The target was an MFS transporter from Methanobacteriaceae.

Target sequence: MRRKKYEVTDFNTMIQIIDSSTTVRLGFNTDNIPYIVPLSFGYEVVDGTIILYVHSASEGHKVDLISKNSQIKVEFDNFIKYYSVGHNFTCSYNSLMAEGKIEAILDDDEKLKALNLLLNHCDFSKKIDSNAKCMKITNVYKITLSNLSCKVHD

Starting minibinder sequence: MSNIDLSELETDDEEGKRILKTGKATSEIRSIVDEEDNSILYAMDVVYRDKDGELVGIPLVLEVSIDNPKKAEVLLTLPNPSAL

Structure prediction before any mutation:
């Protein structure tokens, strides 16, 4: 029960952690060493379910991994600072872990929505003139989150 | 295997110029021909130096003209802090 001290169950706080994050870390199952990749992402909430959107340039291997096992681990964290309280050394942070089901997006309209959500989440200058051309070659995925656990330490 | 050399390409975009000049592919390079625009689309993962000199890893999509094969347009890139 001691790990529950920093546990957060409030959904809005979980969304704030996701919304304030620039990258997500995805963990894929493999036959050997786990494959972990940090990616830029977009997201939306549909009927209380968090859906992430990512894109990737490289791919034959990920398509094979996804078709065999679409269950992945999803991780966000934000480190704030180290500090001391008396003789204890500690840090401020937040973290969110989830399970995800990852699926390739094949439909062009769904791809366009996903890319626009991704662009909208990523800050500042958008340098992409035409999403239609990049959709011809870009691999786009959606990740449906479940089994979220969240911790905040002030 | 692609024969594209990013450092020989030109683009109008300032961040695109940094990507092309300092970028190194870290993945296989995929390509398709876009017959409508007479161009080749490339997709790859790249590590490059941003405007602050930091190494940044991005998925890159660019278009290279067949008619003017030094001319490129960066179609999709997003920052990724994992390049450190």
């Amino acid at each position: 029960m001691r790990r529950k001290k920093y546990e957060v169950t409030d959904f809005n706080t979980m969304i704030q952690i996701i919304d304030s994050s620039t990258t997500v870390r995805l963990g894929f199952n493999t036959d050997n060493i786990p494959y972990i990749v940090p990616l830029s992402f977009g997201y939306e909430v549909v009927d209380g379910t968090i859906i992430l959107y990512v894109h990737s340039a490289s791919e034959g291997h990920k398509v094979d991994l996804i078709s065999k096992n679409s269950q992945i681990k999803v991780e966000f964290d934000n480190f704030i600072k180290y500090y001391s309280v008396g003789h204890n050394f500690t840090c401020s942070y937040n973290s969110l872990m989830a399970e995800g089901k990852i699926e390739a997006i094949l439909d062009d309209d769904e791809k366009l929505k996903a890319l626009n959500l991704l662009l909208n989440h990523c800050d500042f200058s958008k340098k992409i003139d035409s999403n239609a051309k990049c959709m011809k070659i870009t691999n786009v995925y959606k990740i449906t989150l479940s089994n979220l656990s969240c911790k905040v330490h002030d | 295997m692609s024969n594209i050399d990013l450092s020989e390409l030109e683009t109008d975009d300032e961040e695109g110029k940094r990507i092309l000049k300092t970028g190194k592919a870290t993945s296989e390079i995929r390509s398709i021909v876009d017959e409508e625009d007479n161009s080749i689309l490339y997709a790859m993962d790249v590590v490059y130096r941003d405007k602050d000199g930091e190494l940044v890893g991005i998925p890159l999509v660019l278009e290279v003209s067949i008619d003017n094969p030094k001319k490129a347009e960066v179609l999709l890139t997003l920052p990724n802090p994992s390049a450190l």

Every structure and effect reported here came from a prediction model's assessment of the interface, not from measurement.

The first mutant of the binder, S31M+E36W, altered Ser31 in strand 1 and Glu36 in a loop, which only grazed target Ile137 and Lys136, respectively. It scored far below the starting design, which remained the parent sequence, the best design so far and the basis for the next mutant. The model could not place the mutant on the target with confidence. The faint original contacts did not explain so large a loss.

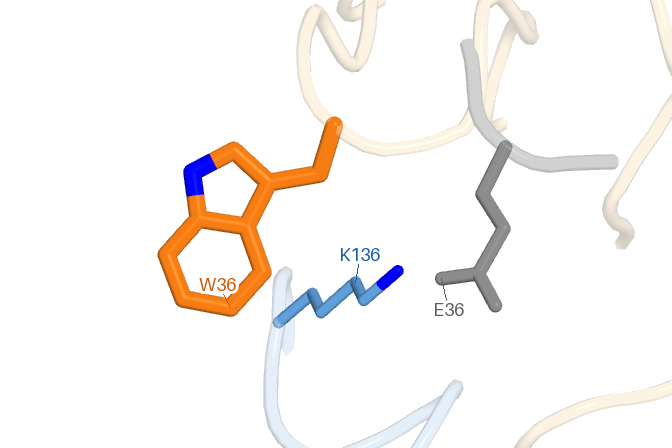
E36W near target Lys136, overlaid on the parent's pose, with the old side chain in gray, the new one in orange and the target in blue. Throughout, dashed lines are the polar contacts of just the one model drawn; the discussion ignores those that don't recur across predictions.

I32L+M44A changed binder Ile32, which packed against target Lys136 and Ile137 from strand 1, and Met44 in strand 2, which lay at the edge of contact with target Ala57. Predicted affinity was essentially unchanged, and the parent sequence was kept. Leu32 still met Lys136 but no longer Ile137, while Ala44 stayed marginal. This suggested that neither the long methionine side chain nor the contact between position 32 and Ile137 was essential.

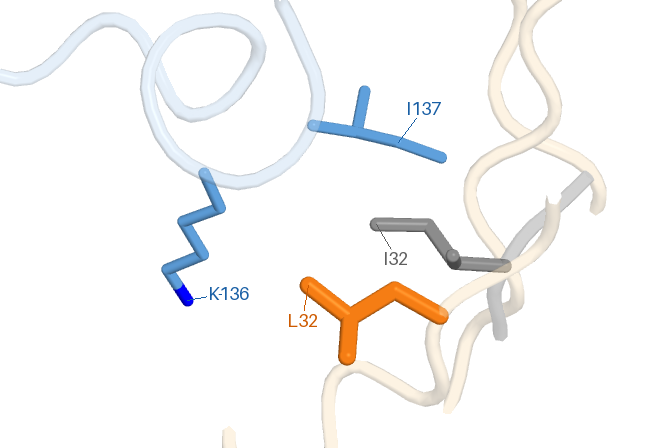
I32L beside target Lys136 and Ile137.

In I32Y+L75I, the same binder isoleucine became tyrosine, and Leu75 in strand 4, which rested on target Lys133 and Cys134, became isoleucine. The mutant underperformed the parent sequence by a wide margin in silico and gave no reliable binding mode. The aromatic ring may have been too large for its site, or branching near the backbone may have suited position 75 poorly, but the pair did not separate these possibilities.

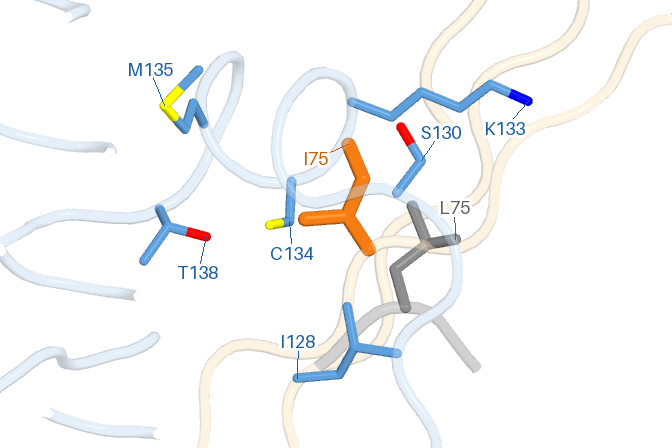
L75I overlaid on the parent's pose, among target residues including Lys133, Cys134 and Met135.

R30T+L41I involved strands 1 and 2 of the binder. Arg30 hydrogen-bonded to the target backbone at Ala57 and Ile137 and also lay against Ile137, while Leu41 contacted target Lys133 and Lys136. Predicted affinity fell sharply, and the modelled complex became uncertain. Threonine was probably too short to span the backbone sites reached by arginine, although the altered shape at position 41 could also have been responsible.

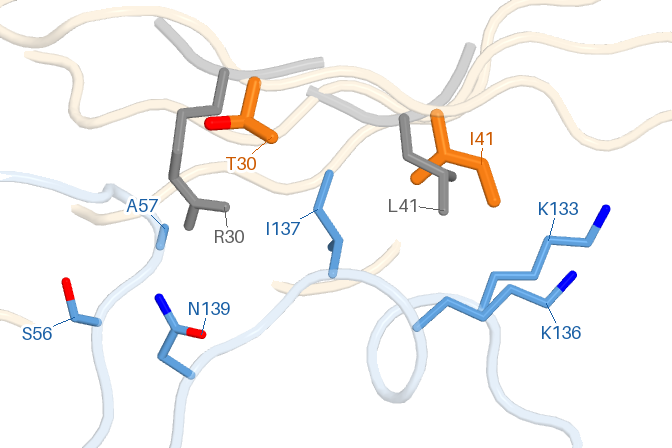
R30T+L41I with nearby target residues, including Ala57, Lys133, Lys136 and Ile137.

The single substitution L78I reshaped a strand 4 side chain that sat against target His55, Leu118, Leu119 and Cys122. This mutant scored about level with the parent sequence and was not adopted. Ile78 kept all of these partners except Cys122. Nearby, binder Asn80 gained packing against target Leu39 and hydrogen bonds to the target backbone at Ser40 and His55. The largely hydrophobic patch appeared to accept either isomer, and the added contacts brought no net benefit.

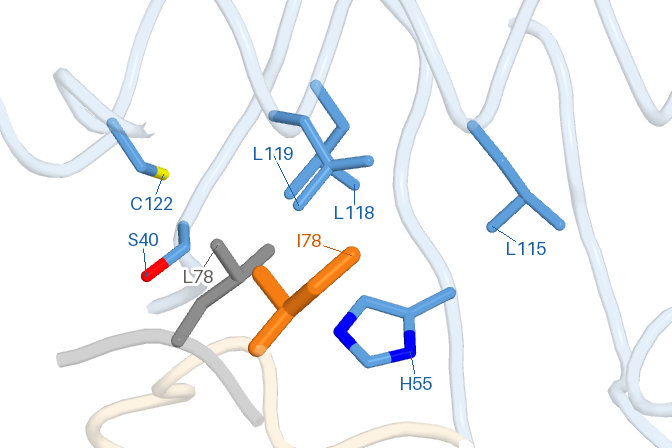
L78I among target residues including His55, Leu118, Leu119 and Cys122.

D45S+V61T replaced binder Asp45 in strand 2, a hydrogen-bond partner of target Ser58, and Val61 in strand 3, which packed against target Cys134 and Ile137. The mutant scored far below the parent sequence, with no dependable placement on the target. Threonine resembles valine in shape but would have brought a hydroxyl into a nonpolar contact. That penalty, the shorter and uncharged side chain at position 45, or both could have caused the loss.

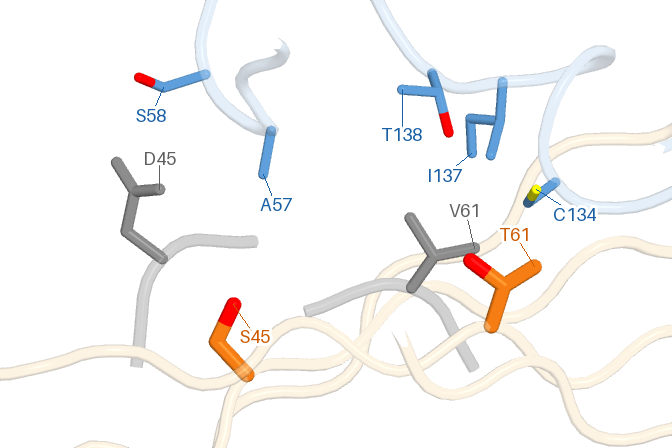
D45S+V61T overlaid on the parent's pose, with target Ala57, Ser58, Cys134, Ile137 and Thr138.

L75T changed only the strand 4 leucine that lay on target Lys133 and Cys134. Predicted affinity fell steeply, and the model found no convincing complex. Threonine is shorter and more polar than leucine and probably covered this part of the target helix less well. Like the isoleucine tried earlier, it also branches at the beta carbon, so both results were consistent with a preference for leucine's shape.

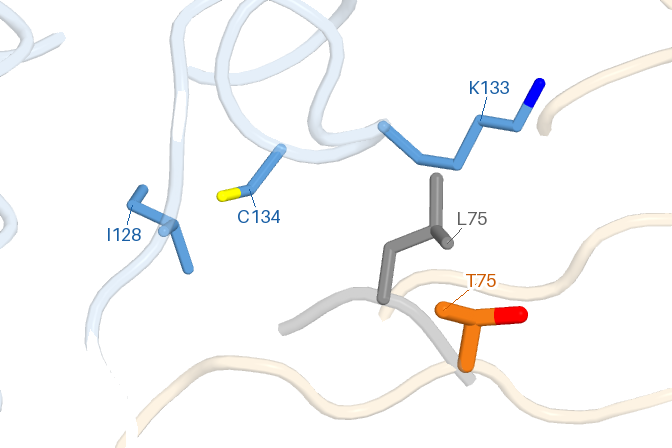
L75T near target Ile128, Lys133 and Cys134.

P59Y placed tyrosine in strand 3, where binder Pro59 had touched only target His55. The mutant strongly outperformed the parent sequence in silico and took its place. Tyr59 retained the His55 contact, extended to target Ala57 and Thr138, and formed a hydrogen bond with Thr138. Elsewhere, binder Pro79 gained contact with target Cys122, while binder Ala43 and Ser82 lost their packing against target Ala57 and Pro38, respectively. The ring probably filled space that proline left empty, with its hydroxyl anchoring the far end. Removing proline may also have favored a more regular strand.

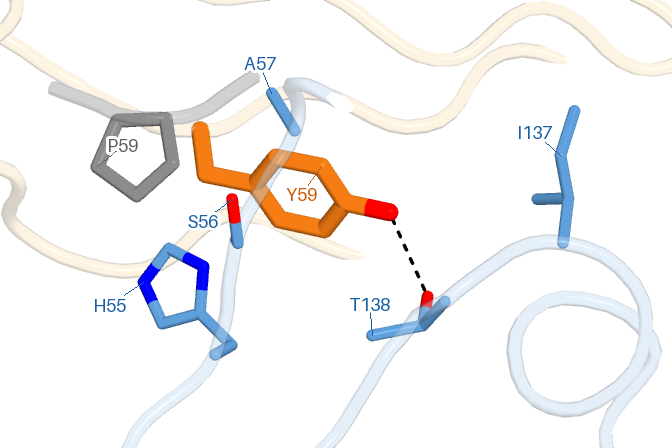
P59Y with target His55, Ser56, Ala57, Ile137 and Thr138.

R30M+V61M was made on the parent sequence now carrying Tyr59. Here binder Arg30 formed a salt bridge with target Glu59 in addition to its backbone hydrogen bonds, and Val61 still lay against target Cys134 and Ile137. The mutant scored far below its parent. Met30 kept only the packing against Ile137, Met61 had the same partners as valine, and binder Ser82 regained contact with target Pro38. Loss of arginine's polar interactions was the most evident explanation, though a cost from the larger residue at position 61 could not be excluded.

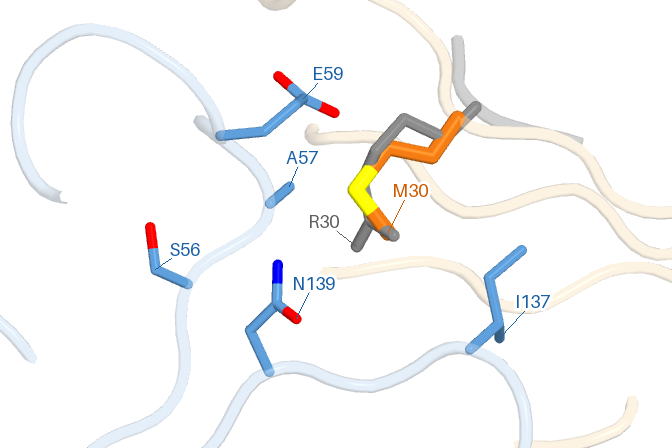
R30M with target Ser56, Ala57, Glu59, Ile137 and Asn139.

L41Y+E63D altered binder residues around target Lys133. Leu41 packed against that lysine and target Lys136, and Glu63 in strand 3 both lay along Lys133 and formed a salt bridge with it. A large fall in predicted affinity followed, leaving the binding mode unresolved. Aspartate preserves the charge but may have lacked the reach, and tyrosine may have crowded the lysines.

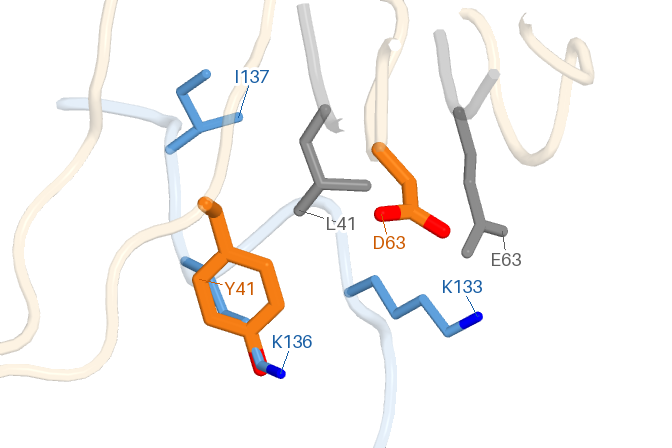
L41Y+E63D overlaid on the parent's pose, with target Lys133, Lys136 and Ile137.

In D37R+L78H, the substituted binder residues were Asp37, whose loop position allowed a salt bridge with target Lys133, and Leu78, which in this parent contacted target His55 and Leu119. The mutant underperformed heavily in silico. Arg37 put a positive charge close to Lys133, whereas His78 touched target Ser40, His55, Leu118, Leu119 and Cys122 and hydrogen-bonded to His55. Charge repulsion plausibly outweighed these broader contacts, but a polar ring against the leucines may itself have been unfavorable.

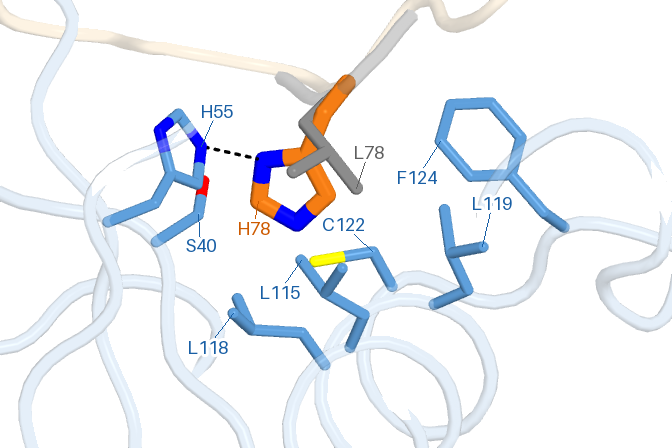
L78H among target residues including Ser40, His55, Leu118, Leu119 and Cys122.

T77W enlarged binder Thr77, a strand 4 residue that only brushed target Leu119 and Phe124. The mutant scored far below the parent sequence and could not be positioned confidently. Since threonine had little direct contact to lose, the indole may have lacked room or disturbed the strand carrying binder Leu75, Leu76 and Leu78.

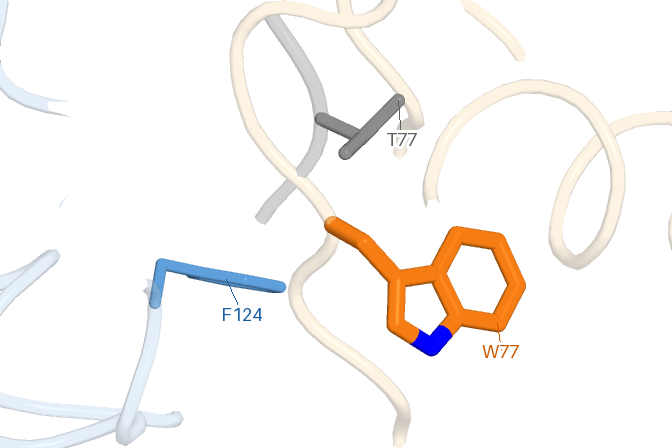
T77W near target Phe124.

T77K put a flexible, positively charged side chain at the same lightly contacting position. Predicted affinity again fell greatly, and no trustworthy complex emerged. Lysine and tryptophan differ widely in chemistry, so their shared outcome suggested that this site favored a compact, strand-forming residue such as threonine. The contacts alone did not establish the cause.

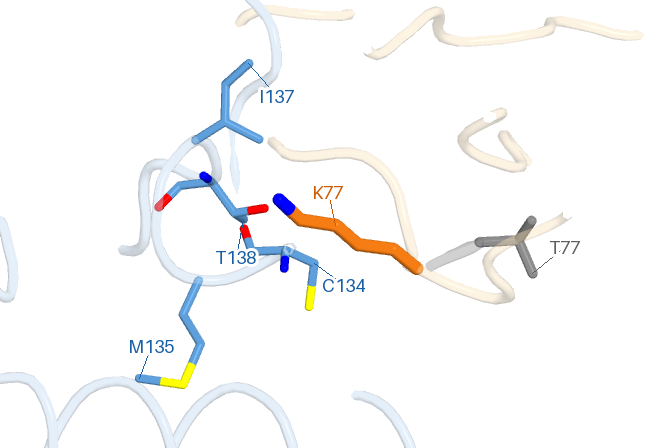
T77K overlaid on the parent's pose, with target Cys134, Met135, Ile137 and Thr138.

L41M+Y59Q replaced the binder leucine lying against target Lys133 and Lys136, along with the tyrosine that spanned target His55, Ala57 and Thr138. In silico, the mutant underperformed the parent sequence severely, and its placement was uncertain. Glutamine can form hydrogen bonds but lacks the broad, flat surface of a ring. Its poor showing fitted the earlier gain from P59Y, although Met41 may have shared responsibility.

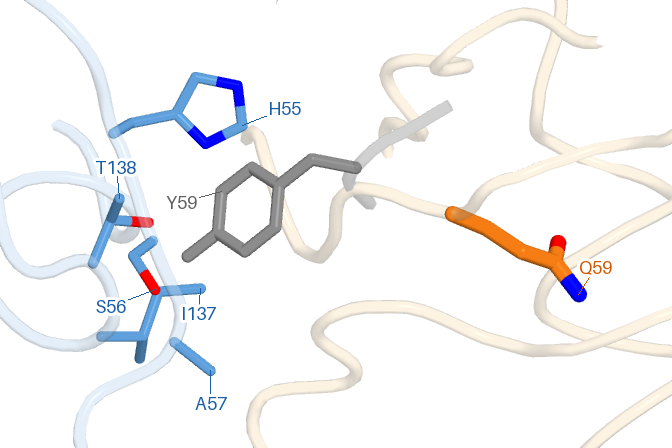
Y59Q with target His55, Ser56, Ala57, Ile137 and Thr138.

M44S+S82W changed peripheral binder positions: Met44 skimmed target Ala57, and the loop residue Ser82 lay loosely beside target Val37, Pro38 and Leu39. The mutant scored far below the parent sequence and yielded no well-defined complex. Because alanine had been tolerated at position 44 in an earlier pair, the bulky tryptophan was the likelier cause. However, polar serine could also have destabilized strand 2.

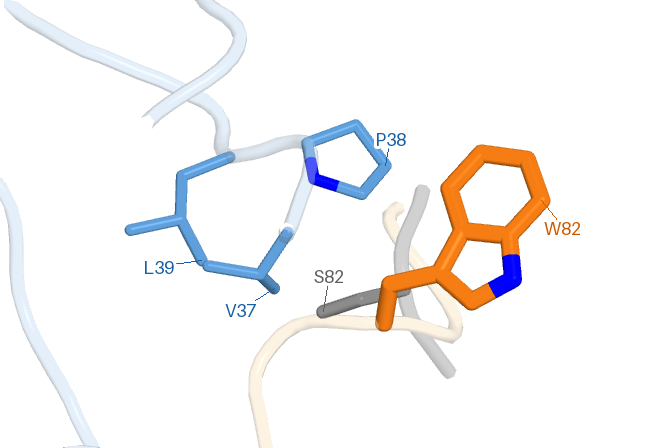
S82W beside target Val37, Pro38 and Leu39.

L78I+N80S combined a substitution at binder Leu78, which contacted target His55 and Leu119, with one at the loop residue Asn80, which also packed against His55. Predicted affinity rose, and this mutant became the parent sequence. Ile78 lay against target His55 and Leu118, Ser80 made only glancing contact with target Ser40, and binder Ser82 again packed against target Pro38. The smaller residue at position 80 may have let the loop settle more favorably. L78I alone had been neutral, but that was before Tyr59 was present, so the gain could not be assigned to either substitution.

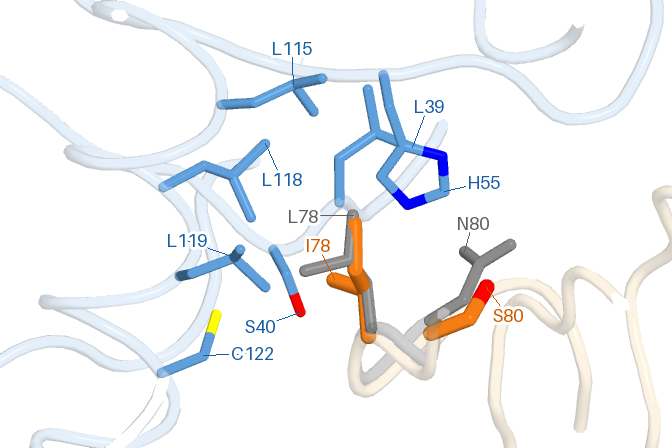
L78I+N80S among target residues including Ser40, His55, Leu118 and Leu119.

I32L was then tested alone, at the strand 1 position contacting target Lys136 and Ile137. The mutant scored on a par with the new parent sequence, which was retained. As before, Leu32 kept the Lys136 contact and gave up the one with Ile137. Either aliphatic isomer therefore seemed adequate, perhaps because other binder residues also covered Ile137.

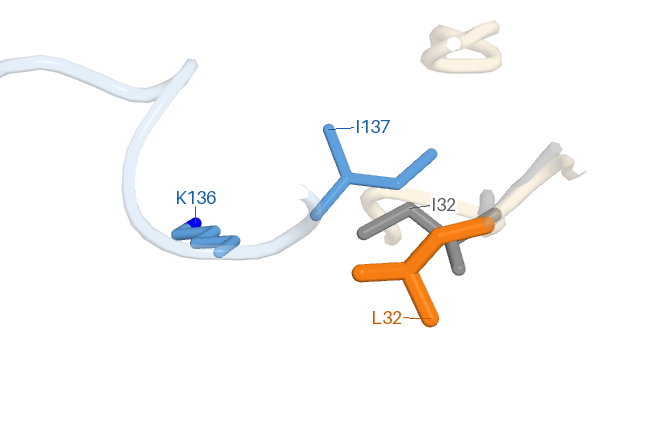
I32L with target Lys136 and Ile137.

L41W introduced an indole in strand 2, where binder Leu41 packed against target Lys133 and Lys136. Predicted affinity fell far below that of the parent sequence. Trp41 contacted target Lys133, Cys134 and Ile137, and binder Leu75 gained contact with Cys134. At the same time, binder Asp34 switched its salt bridge from Lys136 to Lys133, and binder Glu63 lost both its packing and its salt bridge with Lys133. The large ring apparently gained nonpolar contact at the expense of the charge pairing around it.

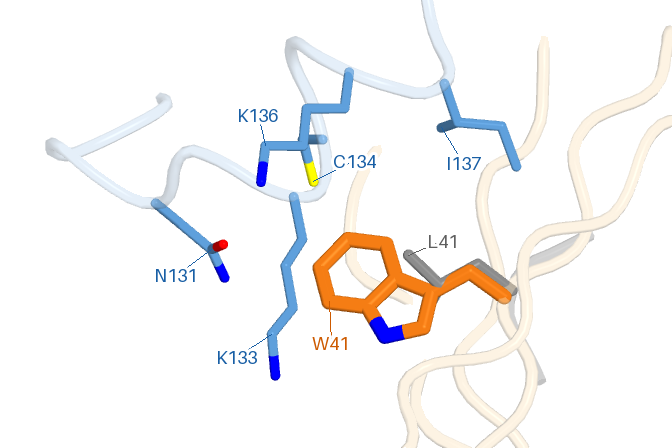
L41W with target Asn131, Lys133, Cys134, Lys136 and Ile137.

The best design overall was P59Y+L78I+N80S, which scored far above the starting design and had a confidently predicted interface.

Final sequence: MSNIDLSELETDDEEGKRILKTGKATSEIRSIVDEEDNSILYAMDVVYRDKDGELVGIYLVLEVSIDNPKKAEVLLTIPSPSAL

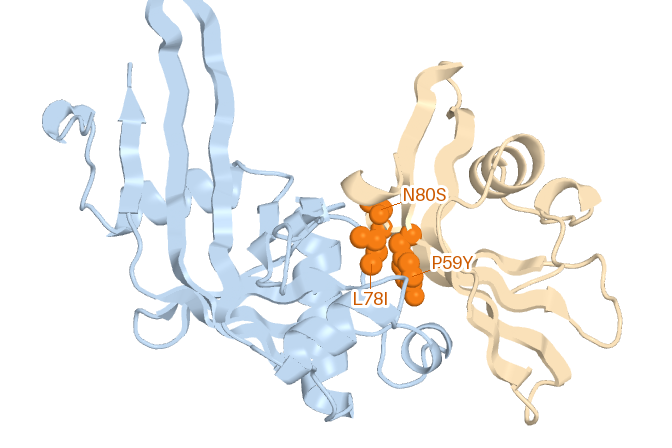
The final complex, with the target in pale blue, the binder in pale orange and the side chains that differ from the start as orange spheres.

Taken together, the predictions favored a binder that covered the target helix bearing Lys133, Cys134, Lys136 and Ile137 with medium-sized aliphatic side chains bordered by acidic ones. On the binder, these were isoleucine or leucine at position 32, Leu41, Val61 and Leu75, with Asp34, Asp37 and Glu63 pairing with the target lysines. Binder Arg30 linked this helix to the target loop containing Ala57 and Glu59. Single substitutions supported the importance of Leu41 and Leu75, whereas the case for Val61 and the charged residues rested on modelled contacts and paired substitutions.

The clearest predicted gain came from tyrosine at binder position 59, which offered a ring to target His55 and Ala57 and a hydrogen bond to target Thr138. Leucine or isoleucine at binder position 78 suited the patch around target His55, Leu118 and Leu119, with Ile78 plus Ser80 the best combination tested. The predictions disfavored tryptophan at binder position 41, threonine at 75, and long or bulky residues at 77. Less directly, they argued against removing Arg30, placing positive charge beside target Lys133, or adding tryptophan to the binder's lightly contacting loop positions. Broader contact was not favored when it came with the loss of existing salt bridges.